# Reading a Greasy Strand Surface: A Nanobody on NAD(P)H Dehydrogenase Subunit J

Let's start with the chemical problem. Our target is NAD(P)H dehydrogenase subunit J from Bacillota, and the site is mostly exposed β-strand. Greasy side chains, some of them aromatic, sit beside polar ones, with lysines at the edges. A binder has to cover the grease snugly and still satisfy the polar groups around it.

Target sequence, possibly one domain of the protein: MPGSSIPSTVIDGLKDKFPAIEVSENLTITVPEAELLSFMRELRDNPDYDFNFLTNLTAVDYPDNFTVIYNLVSFKYGYTLMAKVNLGKDEPAVSSLTSLWGSADWQEREVYDLFGIIFTGRHNLTRILLEDGFAGYPLRKDFQWVGGRE

The binder is a nanobody, a single antibody domain that makes contact mainly through three loops: CDR1, CDR2 and CDR3. We number it sequentially along the chain.

Starting nanobody: QVQLVESGGGLVQAGGSLRLSCAASGSSHRIAIMGWYRQAPGKERELVAAIEIGGYATYADSVKGRFTISRDNAKNTVYLQMNSLKPEDTAVYYCNFLFQYIEGGEIQYEWYWGKGTPVTVSS

Here is the predicted structure of the unmutated complex.
């Protein structure tokens, strides 16, 4: 059944292994910065989860912090999950996920360009700043696909 | 609204090849992931392969090296090239697409299934 809810046993197992995570009723998981990479590796590598796609990586600029937002999909089980990390604004940094999902590469570069958030433990995070003519999120401005009708 | 249409199934001898297609119509939303499942009689539906919009793909262990998934984003179509077919590959094959859209500033997802296309591999 597509879009199945993640079983409570899966969520309970994550809380047992990562007791500092906070889980909302809509299954949004807030992860401490220091635990992000190990938490994400567990999601990808544990065959009971098998989150094999990082479909979106973006950030929000709140008054007191940045929040990095990750959308993950287990296509095998039909699970979708949102994870968040809150970062202080003084030298904001978080572990890169390029070691886990190749799609993280370009998305981290975009977030770095737009927010100045450093993704640690990866190569080639520089040199994107040359294209700063207009600030904005590509997904917010023009996400609508038009199949040739309108 | 959204319709997914599979084609390319049929009867084939062991060692042969088939190419499955699945095309989506009825939506202009981004298709984040396109994939294939299969279900043999009396068995649970299982993932065969899936591919995200950037081209990164995953495969079940049982089909690695024999099956290749690809997508044509302009046609909203996914393909599954199935080579070196075995009788164990006999199943109904379903395409499954994950559509993505933005609502209230947040990413939203919808899953759609095709009706299935039967594949029979004779020994």
């Amino acid at each position: 059944m597509p879009g199945s809810s993640i079983p409570s046993t899966v969520i309970d197992g994550l809380k047992d292994k990562f007791p500092a995570i906070e889980v909302s009723e809509n299954l949004t998981i807030t992860v401490p910065e220091a635990e992000l990479l190990s938490f994400m590796r567990e999601l990808r590598d544990n065959p009971d989860y098998d989150f094999n796609f990082l479909t979106n990586l973006t950030a929000v600029d709140y008054p007191d912090n940045f929040t990095v937002i990750y959308n993950l999909v287990s296509f095998k089980y039909g699970y979708t999950l949102m994870a968040k990390v809150n970062l202080g604004k003084d030298e904001p940094a978080v572990s890169s996920l390029t070691s886990l999902w190749g799609s993280a590469d370009w998305q981290e570069r975009e977030v770095y360009d737009l927010f100045g958030i450093i993704f640690t433990g990866r190569h080639n995070l520089t040199r994107i700043l040359l294209e700063d003519g207009f600030a904005g999120y590509p997904l917010r401005k023009d996400f609508q696909w038009v199949g040739g009708r309108e | 609204q959204v319709q997914l249409v599979e084609s390319g199934g049929g009867l084939v001898q062991a060692g042969g090849s088939l190419r499955l297609s699945c095309a989506a119509s009825g939506s202009s939303h981004r298709i984040a992931i396109m994939g294939w499942y299969r279900q043999a009689p009396g068995k649970e539906r299982e993932l065969v392969a899936a591919i995200e919009i950037g081209g990164y793909a995953t495969y079940a262990d049982s089909v690695k090296g024999r099956f290749t998934i690809s997508r044509d984003n302009a046609k909203n179509t996914v393909y599954l090239q199935m080579n070196s077919l075995k009788p164990e590959d006999t199943a109904v094959y379903y395409c499954n697409f994950l559509f993505q859209y933005i609502e209230g500033g947040e990413i939203q997802y919808e899953w759609y299934w095709g009706k299935g296309t039967p594949v029979t591999v004779s020994s």

On the target, F53, V73 and F75 form the greasy part, T55, N56 and N71 supply polar groups, and K76 and K84 carry positive charge. In the starting model, the binder's I33, A50 and W111 all touch F75, while its Y109 hydrogen-bonds to T55. The structures here are models, and whether each change helps, hurts or leaves binding alone is a computed judgment, not a laboratory measurement.

Each round changes the best design so far, which we call the baseline.

## CDR1 and the ground around F75

The first round makes S28T and H29G, both in CDR1. Neither old residue has a steady contact with the target. The S28T, H29G variant, set against the baseline, is predicted to be an equivalent binder of the target. T28 and G29 make no steady contact either, which fits the flat result. The baseline stays as it was.

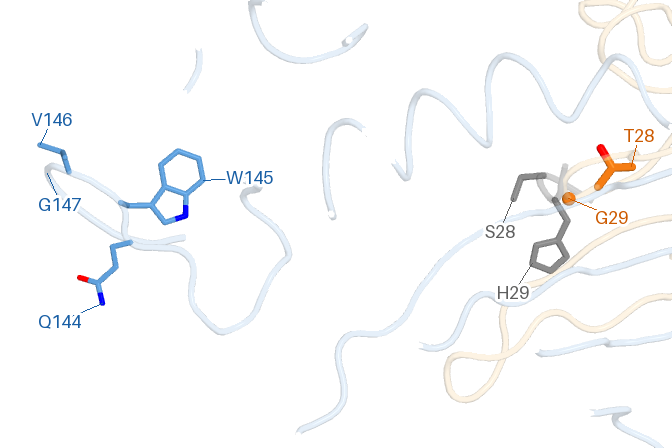
Close-up of S28T and H29G, with the old side chains in gray, the new ones in orange and target residues Q144, W145, V146 and G147 in blue. The close-ups each come from a single predicted structure, whose polar contacts are dashed; the text follows the consensus of the predictions, so the two can differ.

Next come G35K in CDR1 and I107V in CDR3. G35 makes only a marginal contact with the target's F75, and I107 rests against N56. Looking at G35K with I107V, the predicted binding verdict is strongly unfavorable. The model no longer places the binder reliably, so there are no new contacts to read. Perhaps a long, charged lysine is hard to fit where glycine had no side chain, but the round can't separate the two changes. The baseline is kept.

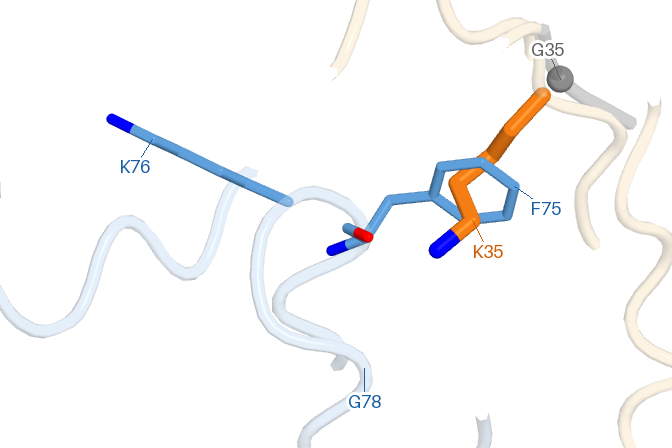
Close-up of G35K, with the variant laid onto the earlier design's pose, near target residues F75, K76 and G78.

Now I33H in CDR1 and A50L in CDR2. I33 touches four target residues, F53, T55, V73 and F75, and A50 sits against F53 and F75. Against the target, the I33H, A50L variant is predicted to perform far worse than the baseline. Again no dependable placement emerges. Histidine is more polar than isoleucine, so it may suit these greasy neighbors less well, though A50L could be just as responsible. We keep the baseline.

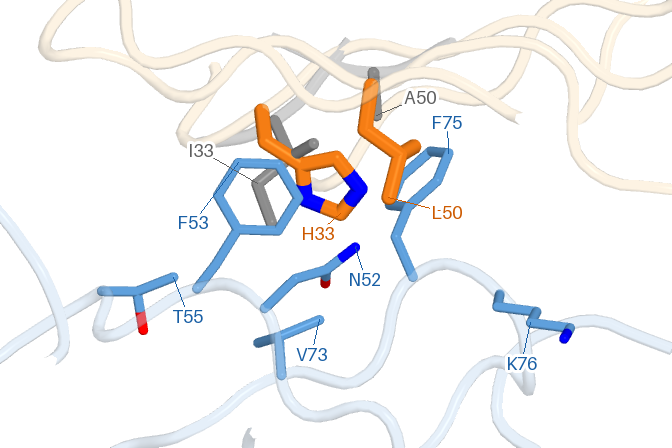
Close-up of I33H and A50L, with the variant laid onto the earlier design's pose, near target residues N52, F53, T55, V73, F75 and K76.

Position 50 returns with A50V, joined by N96V in CDR3. A50 still lies on F53 and F75, and N96 touches F75. With A50V and N96V in place, binding to the target is predicted to be much weaker than for the baseline. The placement is unreliable here too. Valine is bulkier than alanine, so crowding at position 50 is a possible cause, but N96V changes at the same time. The baseline does not move.

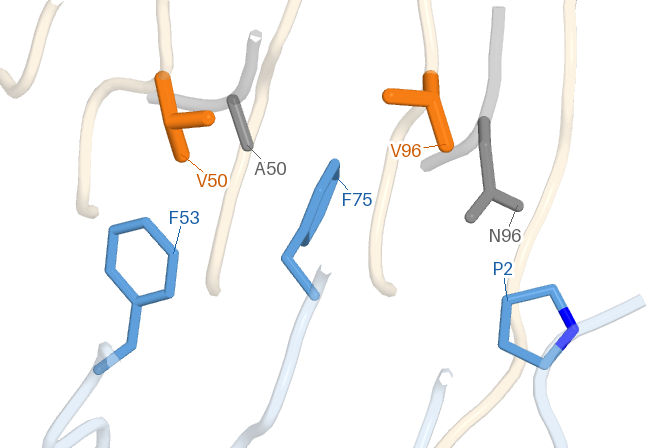
Close-up of A50V and N96V near target residues P2, F53 and F75.

## CDR2 over N52 and F53

This round pairs S28F in CDR1 with T58I in CDR2. S28 has no steady contact, while T58 rests against the target's F53. In the S28F, T58I variant, recognition of the target is predicted to be better, and plainly so. I58 now touches N52 as well as F53, and the neighboring Y56 moves from G102 onto F53. F28 still touches nothing steadily. The likely reason is that isoleucine is greasier than threonine and so suits F53 better, although S28F came along too. Both changes carry forward, and this is the new baseline.

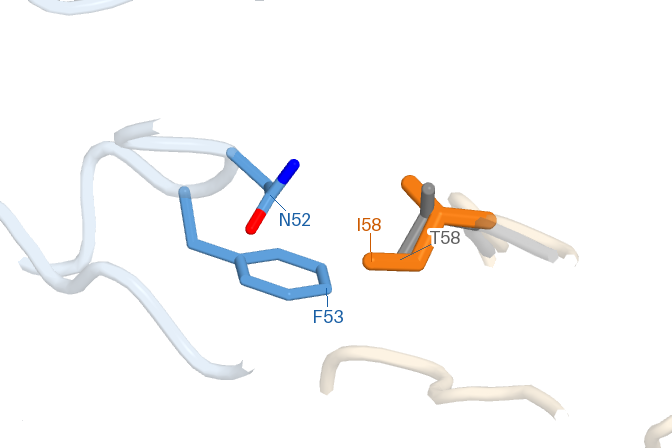
Close-up of T58I near target residues N52 and F53.

## CDR3 along the strands

We move into CDR3 with N96A and L98I. In the current model N96 touches the target's P2 and F75, and L98 sits on V73. The N96A, L98I variant, set against the baseline, is predicted to be a stronger binder of the target. A96 keeps F75 but gives up P2, and I98 shifts from V73 to F75. Elsewhere, Q100 gains a hydrogen bond to T55, I107 reaches N71, and Y109 trades N71 for V73. A small, nonpolar alanine may sit more easily beside F75 than asparagine does, but the pair shares the credit. Both changes stay in the new baseline.

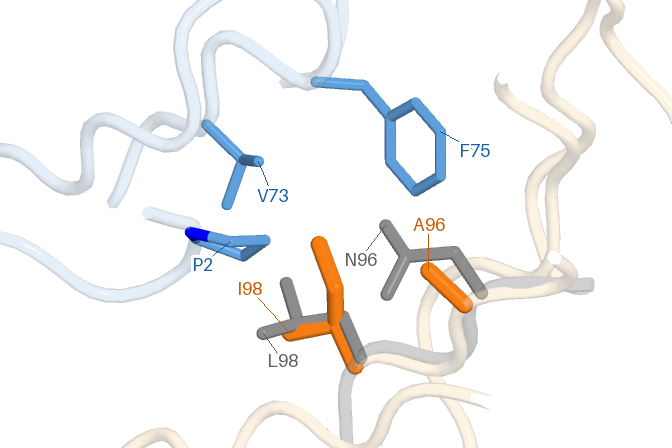
Close-up of N96A and L98I near target residues P2, V73 and F75.

The next two changes are Y56V in CDR2 and I107F in CDR3. Y56 covers F53, and I107 rests on N56 and N71. Looking at Y56V with I107F, the predicted binding verdict is unfavorable. V56 scarcely reaches F53, while F107 holds both of its asparagines. I98 adds V73, Y109 swaps V73 for a hydrogen bond to N56, and Q100's hydrogen bond moves from T55 to N56. Losing tyrosine's aromatic ring beside F53 is a reasonable explanation, though the larger side chain at 107 may also matter. The baseline is unchanged.

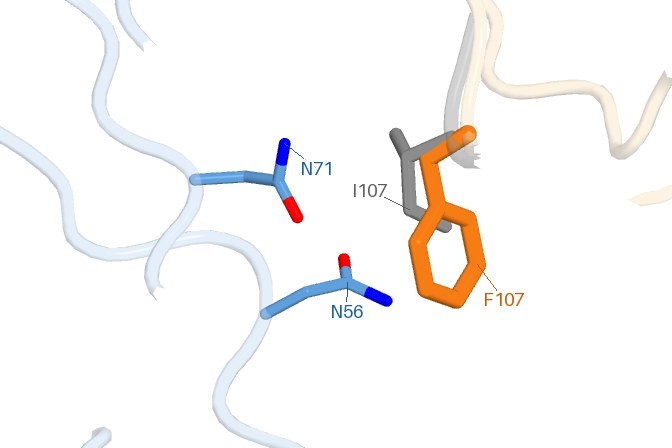
Close-up of I107F near target residues N56 and N71.

Staying in CDR3, we have I102T and Y109E. I102 has no steady contact; Y109 hydrogen-bonds to T55 and lies against V73 and T80. Against the target, the I102T, Y109E variant is predicted to perform better than the baseline. E109 keeps the hydrogen bond to T55 but drops the two packing contacts, and T102 touches nothing steadily. The gains lie nearby: I98 adds V73, the backbone of I107 hydrogen-bonds to N71, and E106 forms a salt bridge with the target's K84. Q100's earlier bond to T55 gives way to one with T55's backbone. The attraction between E106 and K84 may account for part of the improvement. Both changes are carried forward, giving us another baseline.

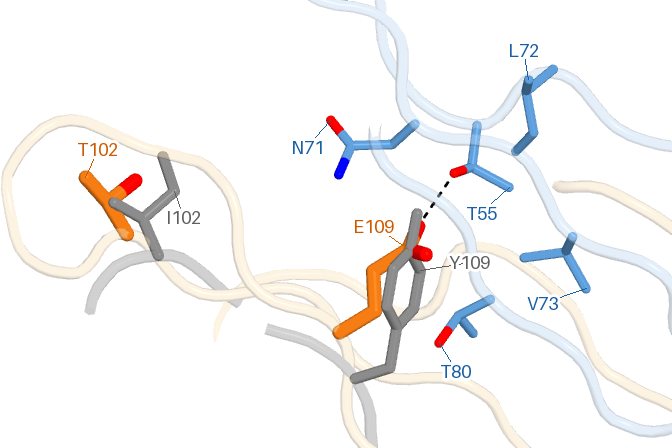
Close-up of Y109E and I102T near target residues T55, N71, L72, V73 and T80.

## W111 and its neighbors

Here the changes are A96N and W111F, both in CDR3. A96 now only grazes F75, whereas W111 spreads across P2, G3, V73, F75, G78 and T80. With A96N and W111F in place, binding to the target is predicted to be much weaker than for the baseline. F111 keeps only P2, and N96 has no steady contact. The side chain of Y37 loses its hydrogen bond to F75's backbone, I33 lets go of F75, and A32 loses T55. E52 and Y56 pick up S103, and Y56 also reaches G102. Phenylalanine is smaller than tryptophan, so it probably covers less of the surface, but A96N may contribute. The baseline holds.

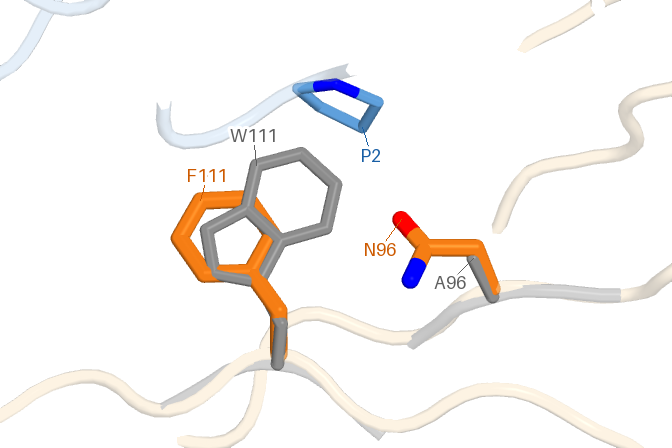
Close-up of W111F and A96N, with the old binder laid onto the new pose, near target residue P2.

A96D comes next, together with I98F. A96 grazes F75, and I98 touches V73 and F75. In the A96D, I98F variant, recognition of the target is predicted to be far poorer. D96 does rest against F75, while F98 keeps V73 and exchanges F75 for T80. E106 loses both M82 and its salt bridge with K84, and the I107 backbone bond to N71 disappears. A negative charge beside a greasy ring is an unhappy match, which may be part of the story, as may the bulkier F98. The baseline remains.

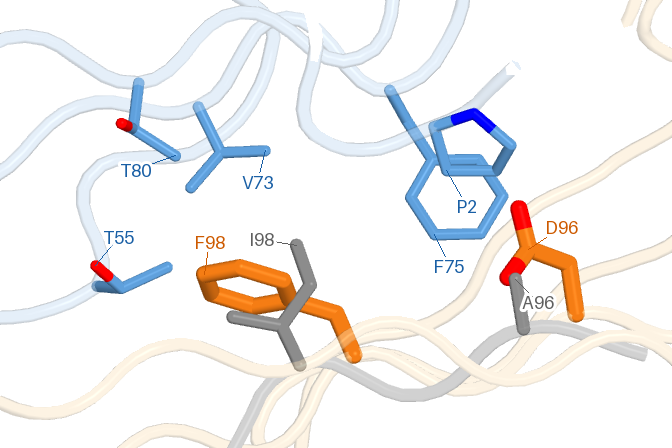
Close-up of I98F and A96D near target residues P2, T55, V73, F75 and T80.

In this round position 58 goes back to threonine, I58T, alongside I98L. I58 touches N52 and F53; I98 touches V73 and F75. The I58T, I98L variant, set against the baseline, is predicted to be a much weaker binder of the target. T58 keeps only F53, and L98 keeps only V73. E106 also loses M82, and I107 loses its backbone bond to N71. Threonine's lower greasiness beside F53 is one likely factor, but I98L is not isolated from it. We carry on with the same baseline.

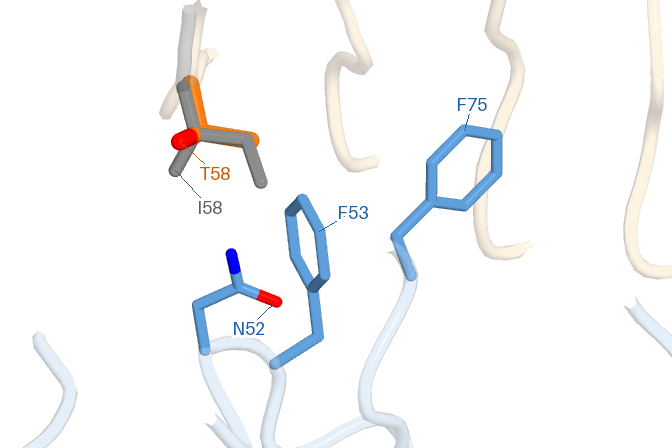
Close-up of I58T near target residues N52, F53 and F75.

I58T appears again, now with W111Y. I58 still covers N52 and F53, and W111 still spans its six target residues. Looking at I58T with W111Y, the predicted binding verdict is strongly unfavorable. T58 has no steady contact. Y111 keeps every W111 contact except G78, and A96 settles on F75. Y56 leaves F53, L47 leaves K76, and the I107 backbone bond to N71 is lost. Since Y111 holds most of its ground, the weaker grip around F53 may matter more, though that isn't proven. The baseline stands.

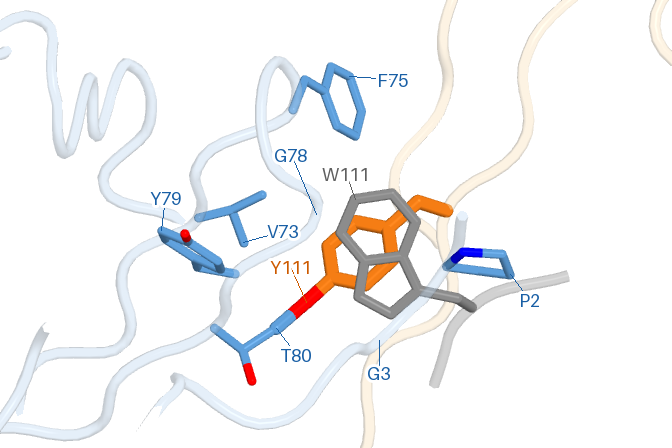
Close-up of W111Y near target residues P2, G3, V73, F75, G78, Y79 and T80.

Back in CDR1, the changes are I33Y and G35I. I33 touches F53, T55 and F75, and G35 only grazes F75. Against the target, the I33Y, G35I variant is predicted to perform far worse than the baseline. The whole binder shifts. Y33 keeps only T55, I35 now rests on F75, and contacts from A32 to T55, L47 to K76 and A50 to F75 are gone. Extra bulk in this tight region may push the binder out of place, but we can't say which change does it. Nothing is carried forward.

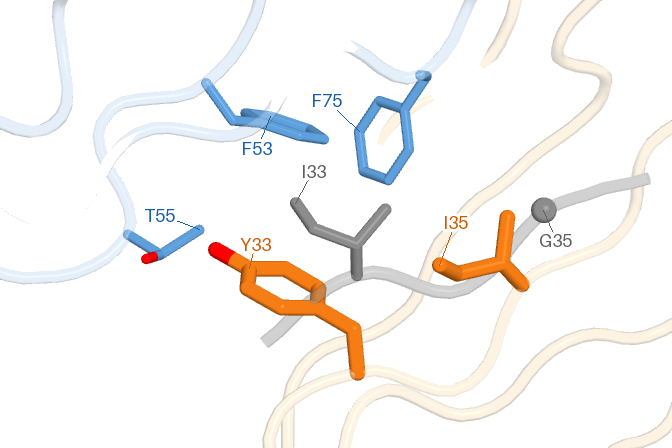
Close-up of I33Y and G35I near target residues F53, T55 and F75.

E109I and W111L follow, both in CDR3. E109 hydrogen-bonds to T55, and W111 spans its usual six residues. With E109I and W111L in place, binding to the target is predicted to be much weaker than for the baseline. I109 trades the hydrogen bond for contact with T80, and L111 touches only G78. A96 gains F75, but E106 loses M82 and W113 loses P2. Leucine has far less surface than tryptophan, which probably hurts, with the lost hydrogen bond a second candidate. The baseline stays.

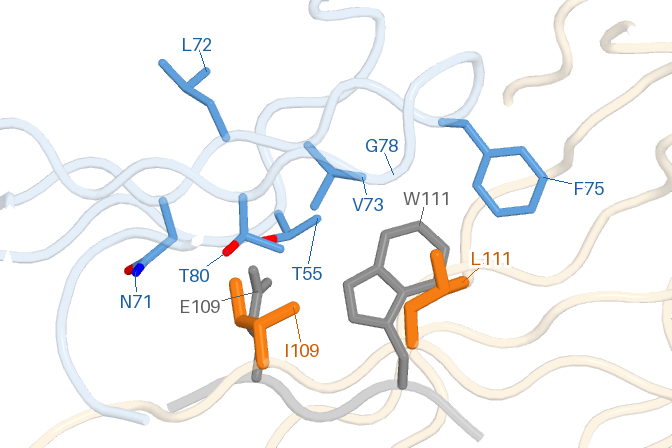
Close-up of W111L and E109I near target residues T55, N71, L72, V73, F75, G78 and T80.

The last round makes I33A and A50Y. I33 touches F53, T55 and F75, and A50 sits on F53 and F75. In the I33A, A50Y variant, recognition of the target is predicted to be far poorer. The model offers no trustworthy placement. Tyrosine is much larger than alanine, so crowding at position 50 is again plausible, but I33A also removes greasy surface. The baseline is therefore the overall best.

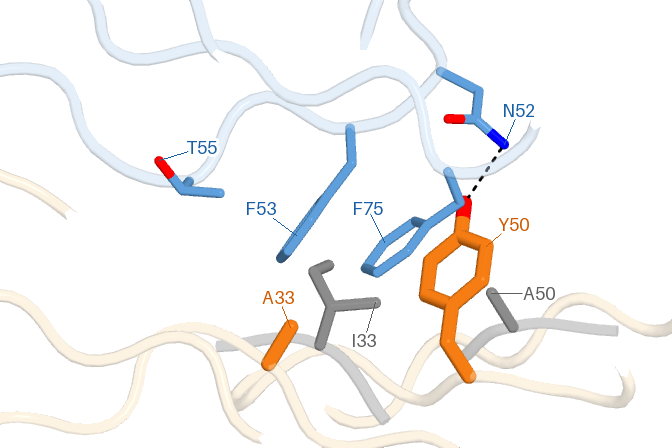
Close-up of A50Y and I33A near target residues N52, F53, T55 and F75.

That best design carries S28F, T58I, N96A, L98I, I102T and Y109E, and is predicted to bind far better than the starting nanobody.

Final nanobody: QVQLVESGGGLVQAGGSLRLSCAASGSFHRIAIMGWYRQAPGKERELVAAIEIGGYAIYADSVKGRFTISRDNAKNTVYLQMNSLKPEDTAVYYCAFIFQYTEGGEIQEEWYWGKGTPVTVSS

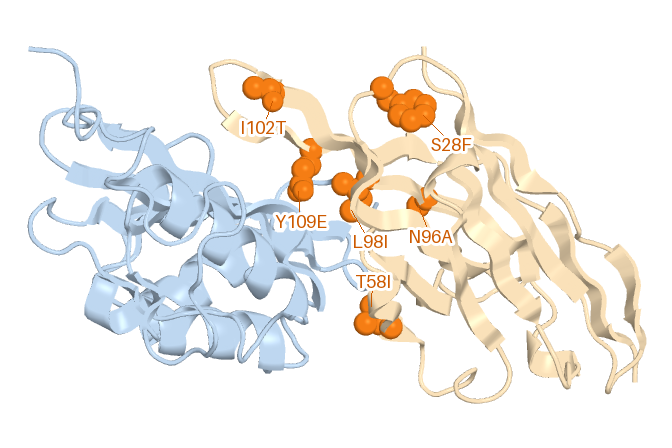
The whole final complex, with the target in pale blue, the binder in pale orange and the side chains that differ from the start as orange spheres.

## What this surface asks of a binder

The predictions favor a greasy, closely fitted center. Around F53 and F75 they favor isoleucine at 33, with small residues, alanine at 50 and glycine at 35. Every replacement tried at these three positions does far worse, though always alongside another change. Isoleucine at 58 and tyrosine at 56 suit F53, and both rounds that return 58 to threonine fall sharply.

In CDR3, a broad tryptophan at 111 is favored; phenylalanine, tyrosine and leucine all come with large predicted losses, again in pairs. Alanine at 96 and isoleucine at 98 fare best among the combinations tried. At the polar rim, glutamate at 109 can bond to T55, and E106 can pair with K84.

So the advice is to avoid bulk at 35 and 50, charge at 96, and a smaller side chain at 111. F28 and T102 make no steady contact, so whether they help at all remains open.